The target is the Alkyl hydroperoxide reductase subunit C/Thiol specific antioxidant domain-containing protein from Aquificales.

Target sequence: MITKVGSQAPYFEFLDGIKGKNFYDLKQKYHIVIYKAKDDRLEEYEEEFEKANVKLIDYVQITTKNFLEQFGLDENGDFIILIDQYGTVQYVSNKVPSFNEIMNLISFAEDEGCCAL

Starting minibinder: SAHEEAEEQFERALPKLSPKNRRRFYRRKRKLDRVAARGLLAVRKSNLSEELKERLEDLIKAEYIPALREAIEDARRVHEREQAQQ

Co-folded model of the target and the binder:
Amino acid sequence: MITKVGSQAPYFEFLDGIKGKNFYDLKQKYHIVIYKAKDDRLEEYEEEFEKANVKLIDYVQITTKNFLEQFGLDENGDFIILIDQYGTVQYVSNKVPSFNEIMNLISFAEDEGCCAL
Amino acid sequence: SAHEEAEEQFERALPKLSPKNRRRFYRRKRKLDRVAARGLLAVRKSNLSEELKERLEDLIKAEYIPALREAIEDARRVHEREQAQQ
């Protein structure tokens, strides 16, 4: 079954540095961006994401097996998944948007409330 | 743990660093985090014994912690130097 925009994100675990954390450590606190990209353009905005309560997670940090299969995504390609602070998937794509586009997506989700779309 | 507390204290100091110093620190930390994550995941995915996996994970952590401390110390030295020039 493929996770769709508007549904609850599946459970996942990740490494934050060397410390194991999970989806519930972030829920109700942060927007979550999970991504894979060939460049570091999003990482240039680490501080800006932190100020906006956005947790930026490189896919290499994800420890949950078969996580991408639940989104129909290929680990050999680039992607992004945006999950709002209520755990709802807001955006899934095989193209990584710019920082400004990501912030626009987050702003739209906040204006519509947690469960829009 | 003591290294976690030192990291938390430094995180509270981050806004006081110059923008260039703070961005340099974030880049260094991100690189350290990636190397550690790749190593830990490779160990977890391996077919090595659980005992050997634990030892390798401990080695990865033992390299990460002092490297992060060095990055923190370097950022603090730059900050102090910049403050002294003001």

All structures here were modeled, and every effect on binding is a computed estimate that no experiment has tested.

## Variant 1: Leu41→Ile, Ala75→Leu

Leu41→Ile with Ala75→Leu scored far above the starting design and became the parent sequence. On binder helix 2, Leu41 had rested against target Thr63, whereas Ile41 reached target Leu15 as well. Binder Ala37 also settled against Leu15, and binder Glu4 gained a salt bridge to target Lys19. Position 75, on helix 3, had no lasting contact either way. A better hydrophobic fit around Leu15 is the likely explanation, although the mutations were not separated here.

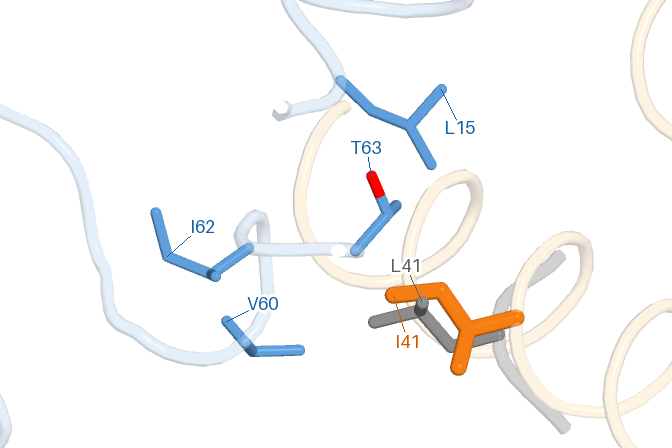
Leu41→Ile, with the old side chain in gray, the new one in orange, and target Leu15, Val60, Ile62 and Thr63 in blue. Here and below, any dashes link polar atoms that lie close in one sampled model; the text goes by what most predictions agree on, which may be fewer bonds.

## Variant 2: Glu8→Arg, Asn47→Gly

Glu8→Arg and Asn47→Gly were predicted to be tolerated, without a gain, and were not kept. Neither position 8 on helix 1 nor position 47 in a loop engaged the target steadily, before or after.

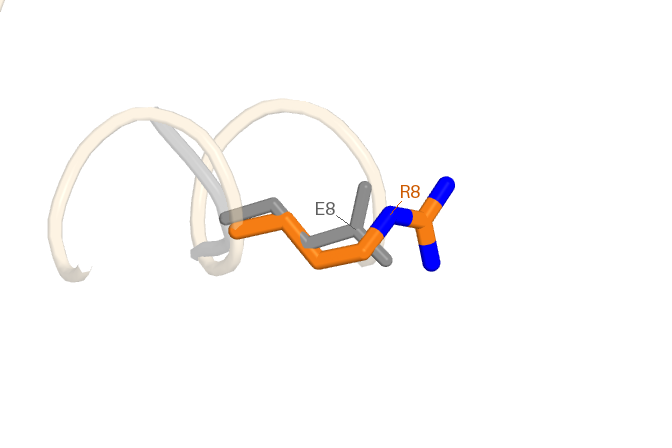
Glu8→Arg, with no target residue near enough to draw.

## Variant 3: Glu11→Tyr

Glu11→Tyr came out ahead in the prediction and joined the parent sequence. Glu11, on helix 1, had made no stable contact, and the tyrosine only grazed target Glu50. However, binder Tyr26 now packed against Glu50 and recovered a hydrogen bond to it, while binder His3 met target Gly17. Removing a negative charge near this acidic target helix may have helped Tyr26 settle.

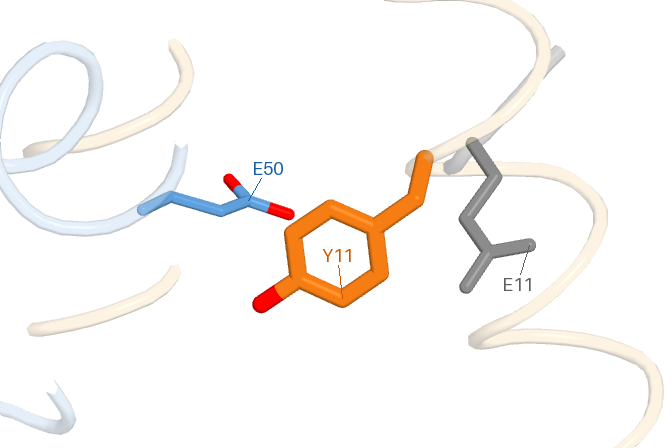
Glu11→Tyr beside target Glu50.

## Variant 4: Phe25→Gly, Glu57→Ala

The pair Phe25→Gly and Glu57→Ala scored level with the parent sequence, which stayed unchanged. These positions, on helices 2 and 3, had no persistent target contact in either form. Binder His3 left target Gly17 and Lys19, and binder Arg23 reached target Glu44, with little net effect.

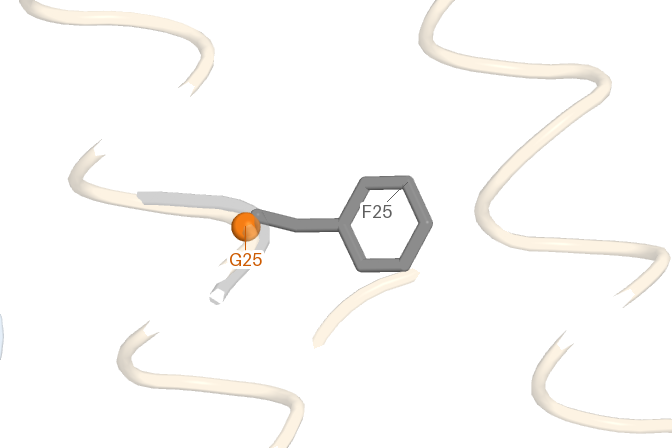
Phe25→Gly, with no target residue within drawing range.

## Variant 5: Ala13→Val, Arg28→Ala

Ala13→Val plus Arg28→Ala was far inferior by the score and was dropped. Neither site, on helices 1 and 2, held onto the target before or after, so direct contacts do not explain this. Elsewhere, binder Arg30 lost its hydrogen bond to the backbone of target Leu56, and binder Tyr26 its packing against target Glu50, perhaps because helix 2 shifted.

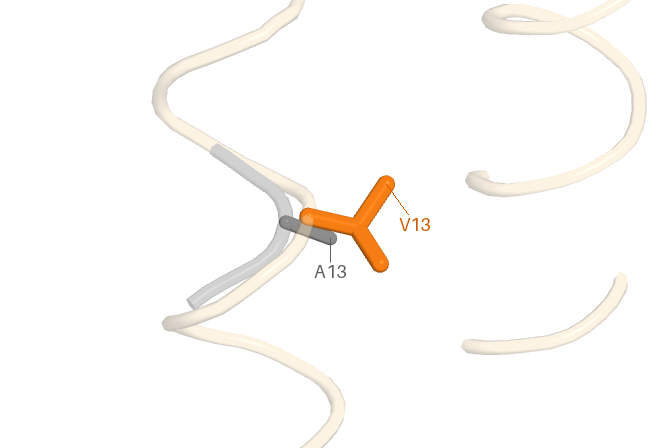
Ala13→Val, with no target residue close enough to show.

## Variant 6: Arg30→Met, Asp33→Thr

Arg30→Met and Asp33→Thr, both on helix 2, were predicted to be severely damaging and were discarded. The binder could no longer be placed reliably on the target. Arg30 had lain against target Glu43 and Leu56, formed a salt bridge with Glu46, and hydrogen-bonded to Gln61 and the Leu56 backbone. Asp33 had touched target Gly17, close to the similarly charged Asp16. Methionine cannot replace arginine's polar bonds, and threonine is a weak helix former, so either could have contributed.

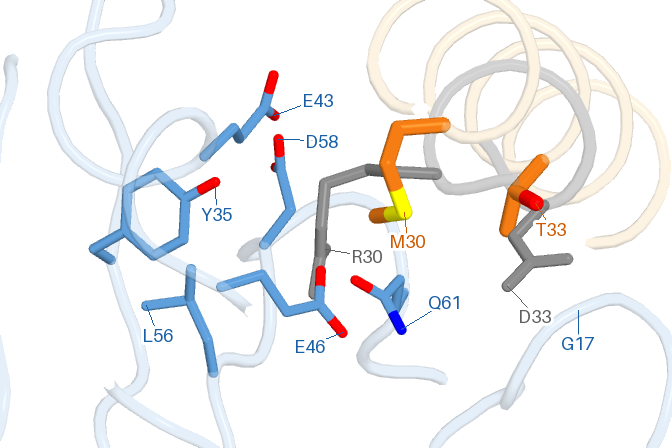
Arg30→Met and Asp33→Thr among target residues including Gly17, Glu43, Glu46, Leu56 and Gln61.

## Variant 7: Lys45→Asp, Pro66→Ala

Lys45→Asp with Pro66→Ala was predicted to be advantageous, and both entered the parent sequence. On helix 2, Lys45 had lacked a steady partner, while Asp45 brushed target Lys65. Binder Arg44 gained a hydrogen bond to the backbone of target Thr63. Position 66 stayed out of the interface. An acid near Lys65 and the removal of a proline from helix 3 are both plausible benefits, but their shares are unknown.

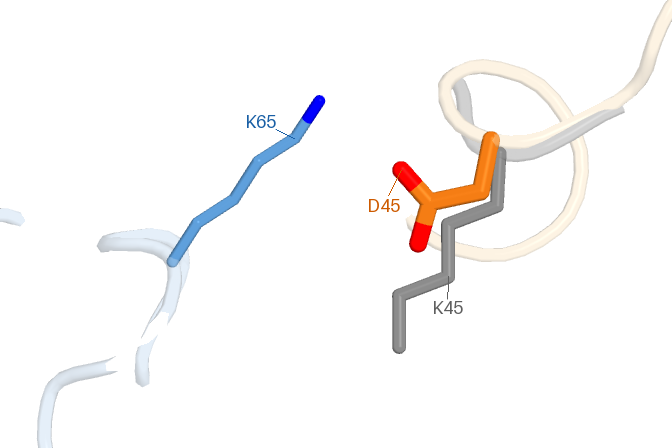
Lys45→Asp near target Lys65.

## Variant 8: Tyr26→Phe, Ile65→Ala

With Tyr26→Phe and Ile65→Ala, the design came out behind in the prediction and was set aside. On helix 2, Phe26 still lay against target Glu46 and Glu47 but, lacking the hydroxyl, lost the hydrogen bond to Glu50 along with the packing there. On helix 3, Ala65 no longer reached target Ile18, and binder Tyr64 left target Gly17. Losses at either patch could account for the decline.

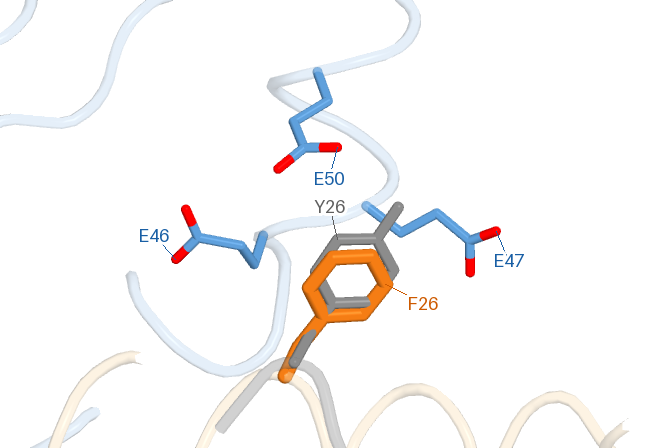
Tyr26→Phe facing target Glu46, Glu47 and Glu50.

## Variant 9: Tyr26→Arg, Ile41→Leu

Combining Tyr26→Arg with the reversion Ile41→Leu scored below the parent sequence, so neither was kept. Arg26 formed salt bridges with target Glu46 and Glu50 but no longer packed against the latter. Leu41 lost target Leu15, and binder Arg30 let go of target Leu56 and Gln61. The new charge pairs apparently could not offset these losses, though Arg26 was never tested alone.

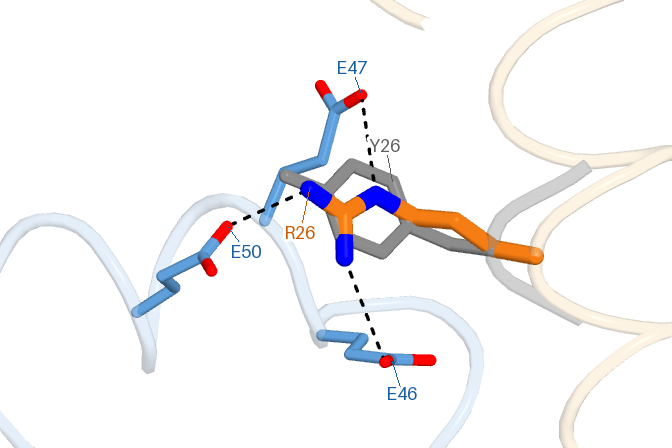
Tyr26→Arg alongside target Glu46, Glu47 and Glu50.

## Variant 10: His3→Val, Ile41→Tyr

His3→Val and Ile41→Tyr came out far behind in the prediction and were rejected. On helix 1, Val3 retained histidine's contact with target Ile18 but lost Lys19. Tyr41 held neither target Leu15 nor Thr63, and binder Ile65 slipped off Ile18. The aromatic ring was probably too bulky for the space isoleucine had filled, although Val3 may share the blame.

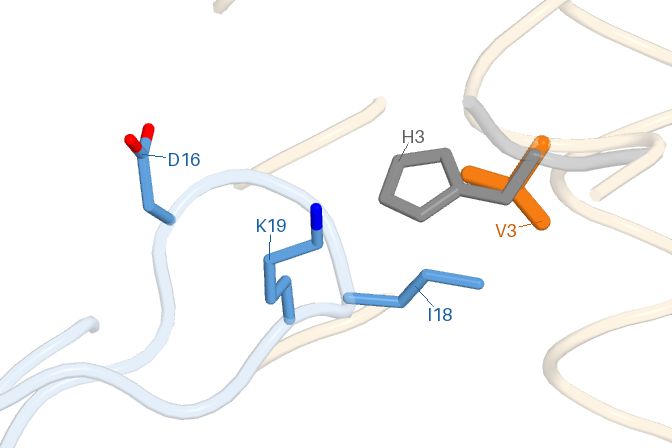
His3→Val with target Asp16, Ile18 and Lys19.

## Variant 11: Arg34→Asn

Arg34→Asn was about equal by the score and was not adopted. This helix 2 residue traded salt bridges with target Glu43 and Asp58 for a hydrogen bond to Asp58, while still touching Val60. Binder Arg23 gained a salt bridge to target Glu48. A neutral polar side chain seemed sufficient, possibly helped by that compensation.

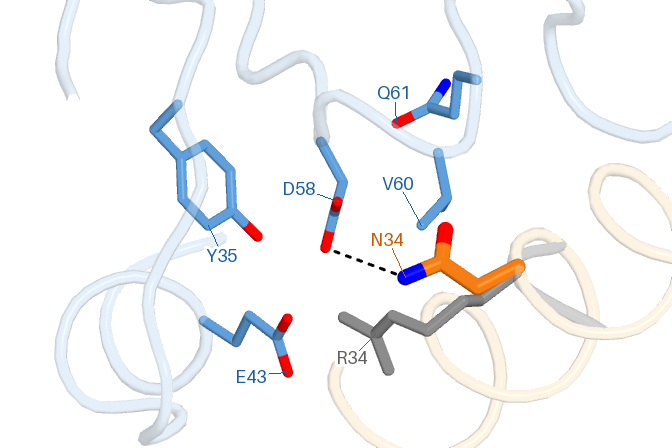
Arg34→Asn amid target Tyr35, Glu43, Asp58, Val60 and Gln61.

## Variant 12: Asp33→Ser, Leu40→Tyr

The helix 2 mutations Asp33→Ser and Leu40→Tyr scored far below the parent sequence and were dropped. Serine removed the like-charge pairing with target Asp16 but hardly reached Gly17. Tyr40 kept leucine's contacts with target Leu15 and Ile18, yet binder Ala37 and Ile41 both lost Leu15, and Ile41 also lost target Thr63. The larger ring may have pushed its neighbors off the surface, though an effect of serine cannot be excluded.

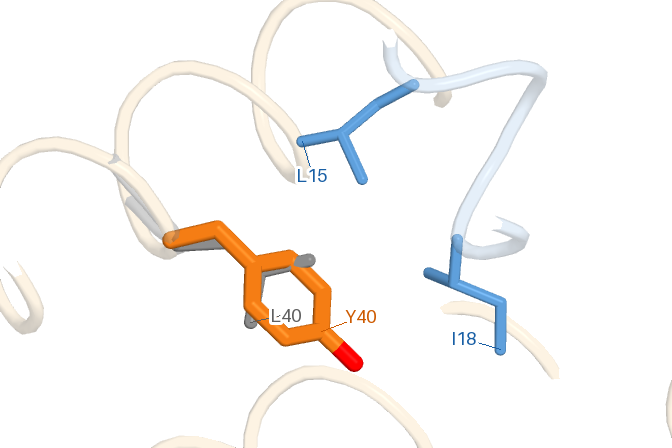
Leu40→Tyr against target Leu15 and Ile18.

## Variant 13: Arg30→Ala, Leu40→Met

Together, Arg30→Ala and Leu40→Met were predicted to be highly damaging and were not retained. Of arginine's network, Ala30 preserved only the contact with target Glu43. Met40 held target Leu15 but lost Ile18. As in variant 6, this suggested that Arg30 was an anchor, but again a second mutation came with it.

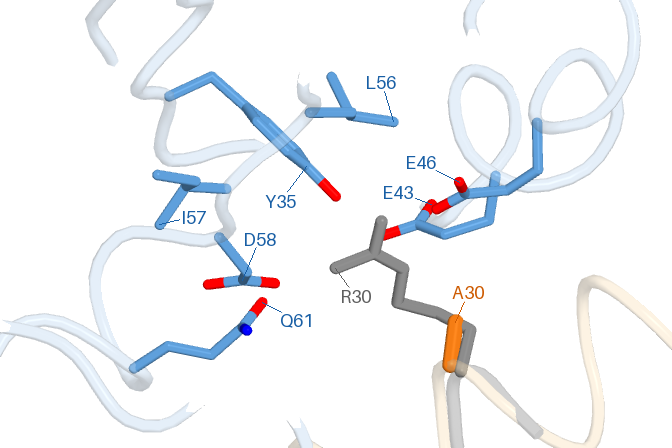
Arg30→Ala with surrounding target residues, including Glu43, Glu46, Leu56 and Gln61.

## Variant 14: Pro15→Ala, Leu52→Glu

Pro15→Ala and Leu52→Glu came out even in the prediction, leaving the parent sequence in place. These sites on helices 1 and 3 made no sustained target contact in either version. Binder Tyr26 lost its packing against target Glu50, so that loss alone probably did not explain variant 5.

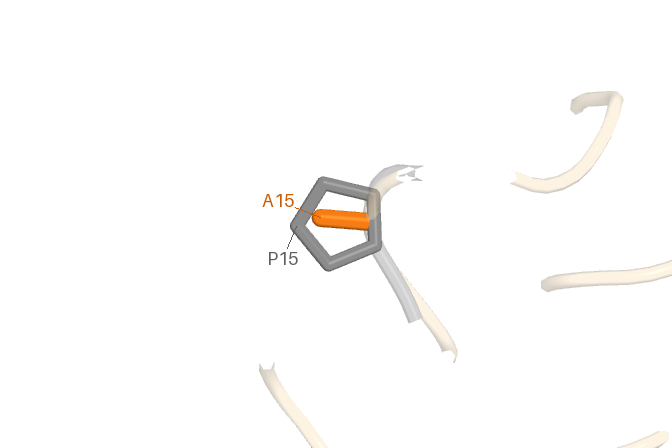
Pro15→Ala, too far from the target for any of its residues to appear.

## Variant 15: Leu40→Ile

Leu40→Ile was predicted to be tolerated but brought no gain, so leucine stayed. Isoleucine covered the same target residues, Leu15 and Ile18, as might be expected from its similar size and hydrophobicity. The hydrogen bond from binder Arg44 to target Thr63 disappeared at no evident cost.

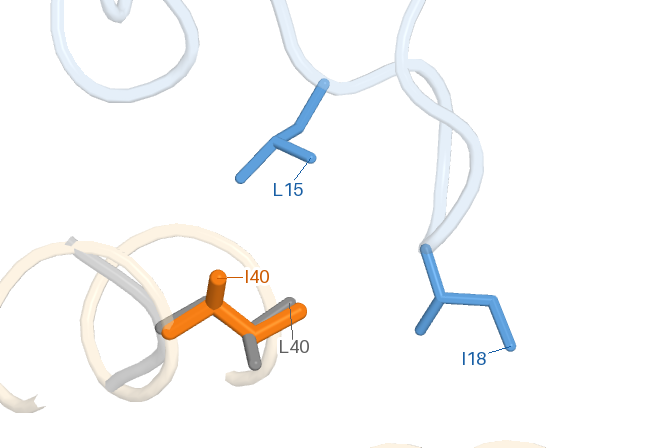
Leu40→Ile next to target Leu15 and Ile18.

## Variant 16: Asp33→Pro, Arg44→Tyr

Asp33→Pro with Arg44→Tyr was greatly inferior by the score and was discarded. Asp33 had contacted target Gly17 and Arg44 the backbone of target Thr63, but this variant gave no trustworthy bound arrangement to compare. Proline may have distorted helix 2, although its effect was not isolated.

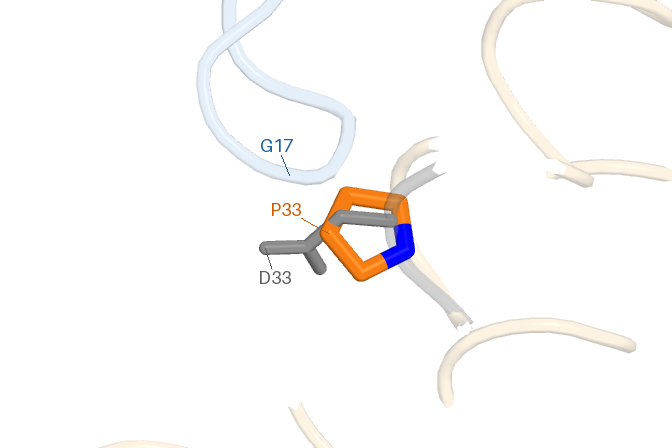
Asp33→Pro near target Gly17.

## The resulting design and what the target favors

Variant 7 was the best overall, carrying Glu11→Tyr, Leu41→Ile, Lys45→Asp, Pro66→Ala and Ala75→Leu. It scored far above the start, with a confidently predicted interface.

Final sequence: SAHEEAEEQFYRALPKLSPKNRRRFYRRKRKLDRVAARGLIAVRDSNLSEELKERLEDLIKAEYIAALREAIEDLRRVHEREQAQQ

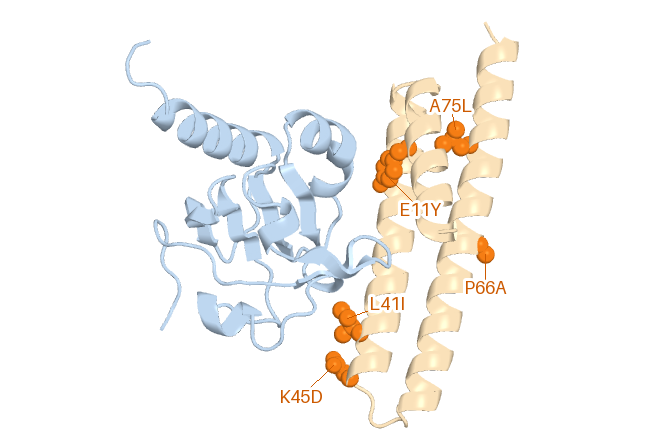
The whole final complex, with the target in pale blue, the binder in pale orange, and side chains that differ from the start as orange spheres.

The predictions favor a binder whose helix 2 spans an acidic patch and a hydrophobic one. At the acidic patch, they favor arginine at binder position 30, linking target Glu46, Gln61 and the Leu56 backbone, and tyrosine at 26, lying along target Glu46 and Glu47 with its hydroxyl on Glu50. Nearby, tyrosine is preferred to glutamate at binder position 11, while 34 accepts arginine or asparagine.

At the hydrophobic patch, they favor medium-sized aliphatic side chains: leucine or isoleucine at binder position 40 against target Leu15 and Ile18, and isoleucine at 41 against target Leu15 and Thr63. Binder Tyr64 and Ile65 help cover Ile18 from helix 3, and binder Asp45 and Ala66 are favored as a pair.

The changes to avoid, all inferred from paired mutations, are replacing Arg30 or Tyr26, putting bulky rings at 40 or 41, and trimming Ile65. Binder Asp33 also deserves caution despite its closeness to target Asp16, since every variant that replaced it scored far lower. Positions outside the interface often tolerated mutation, but Ala13→Val with Arg28→Ala showed that they too can matter for predicted binding.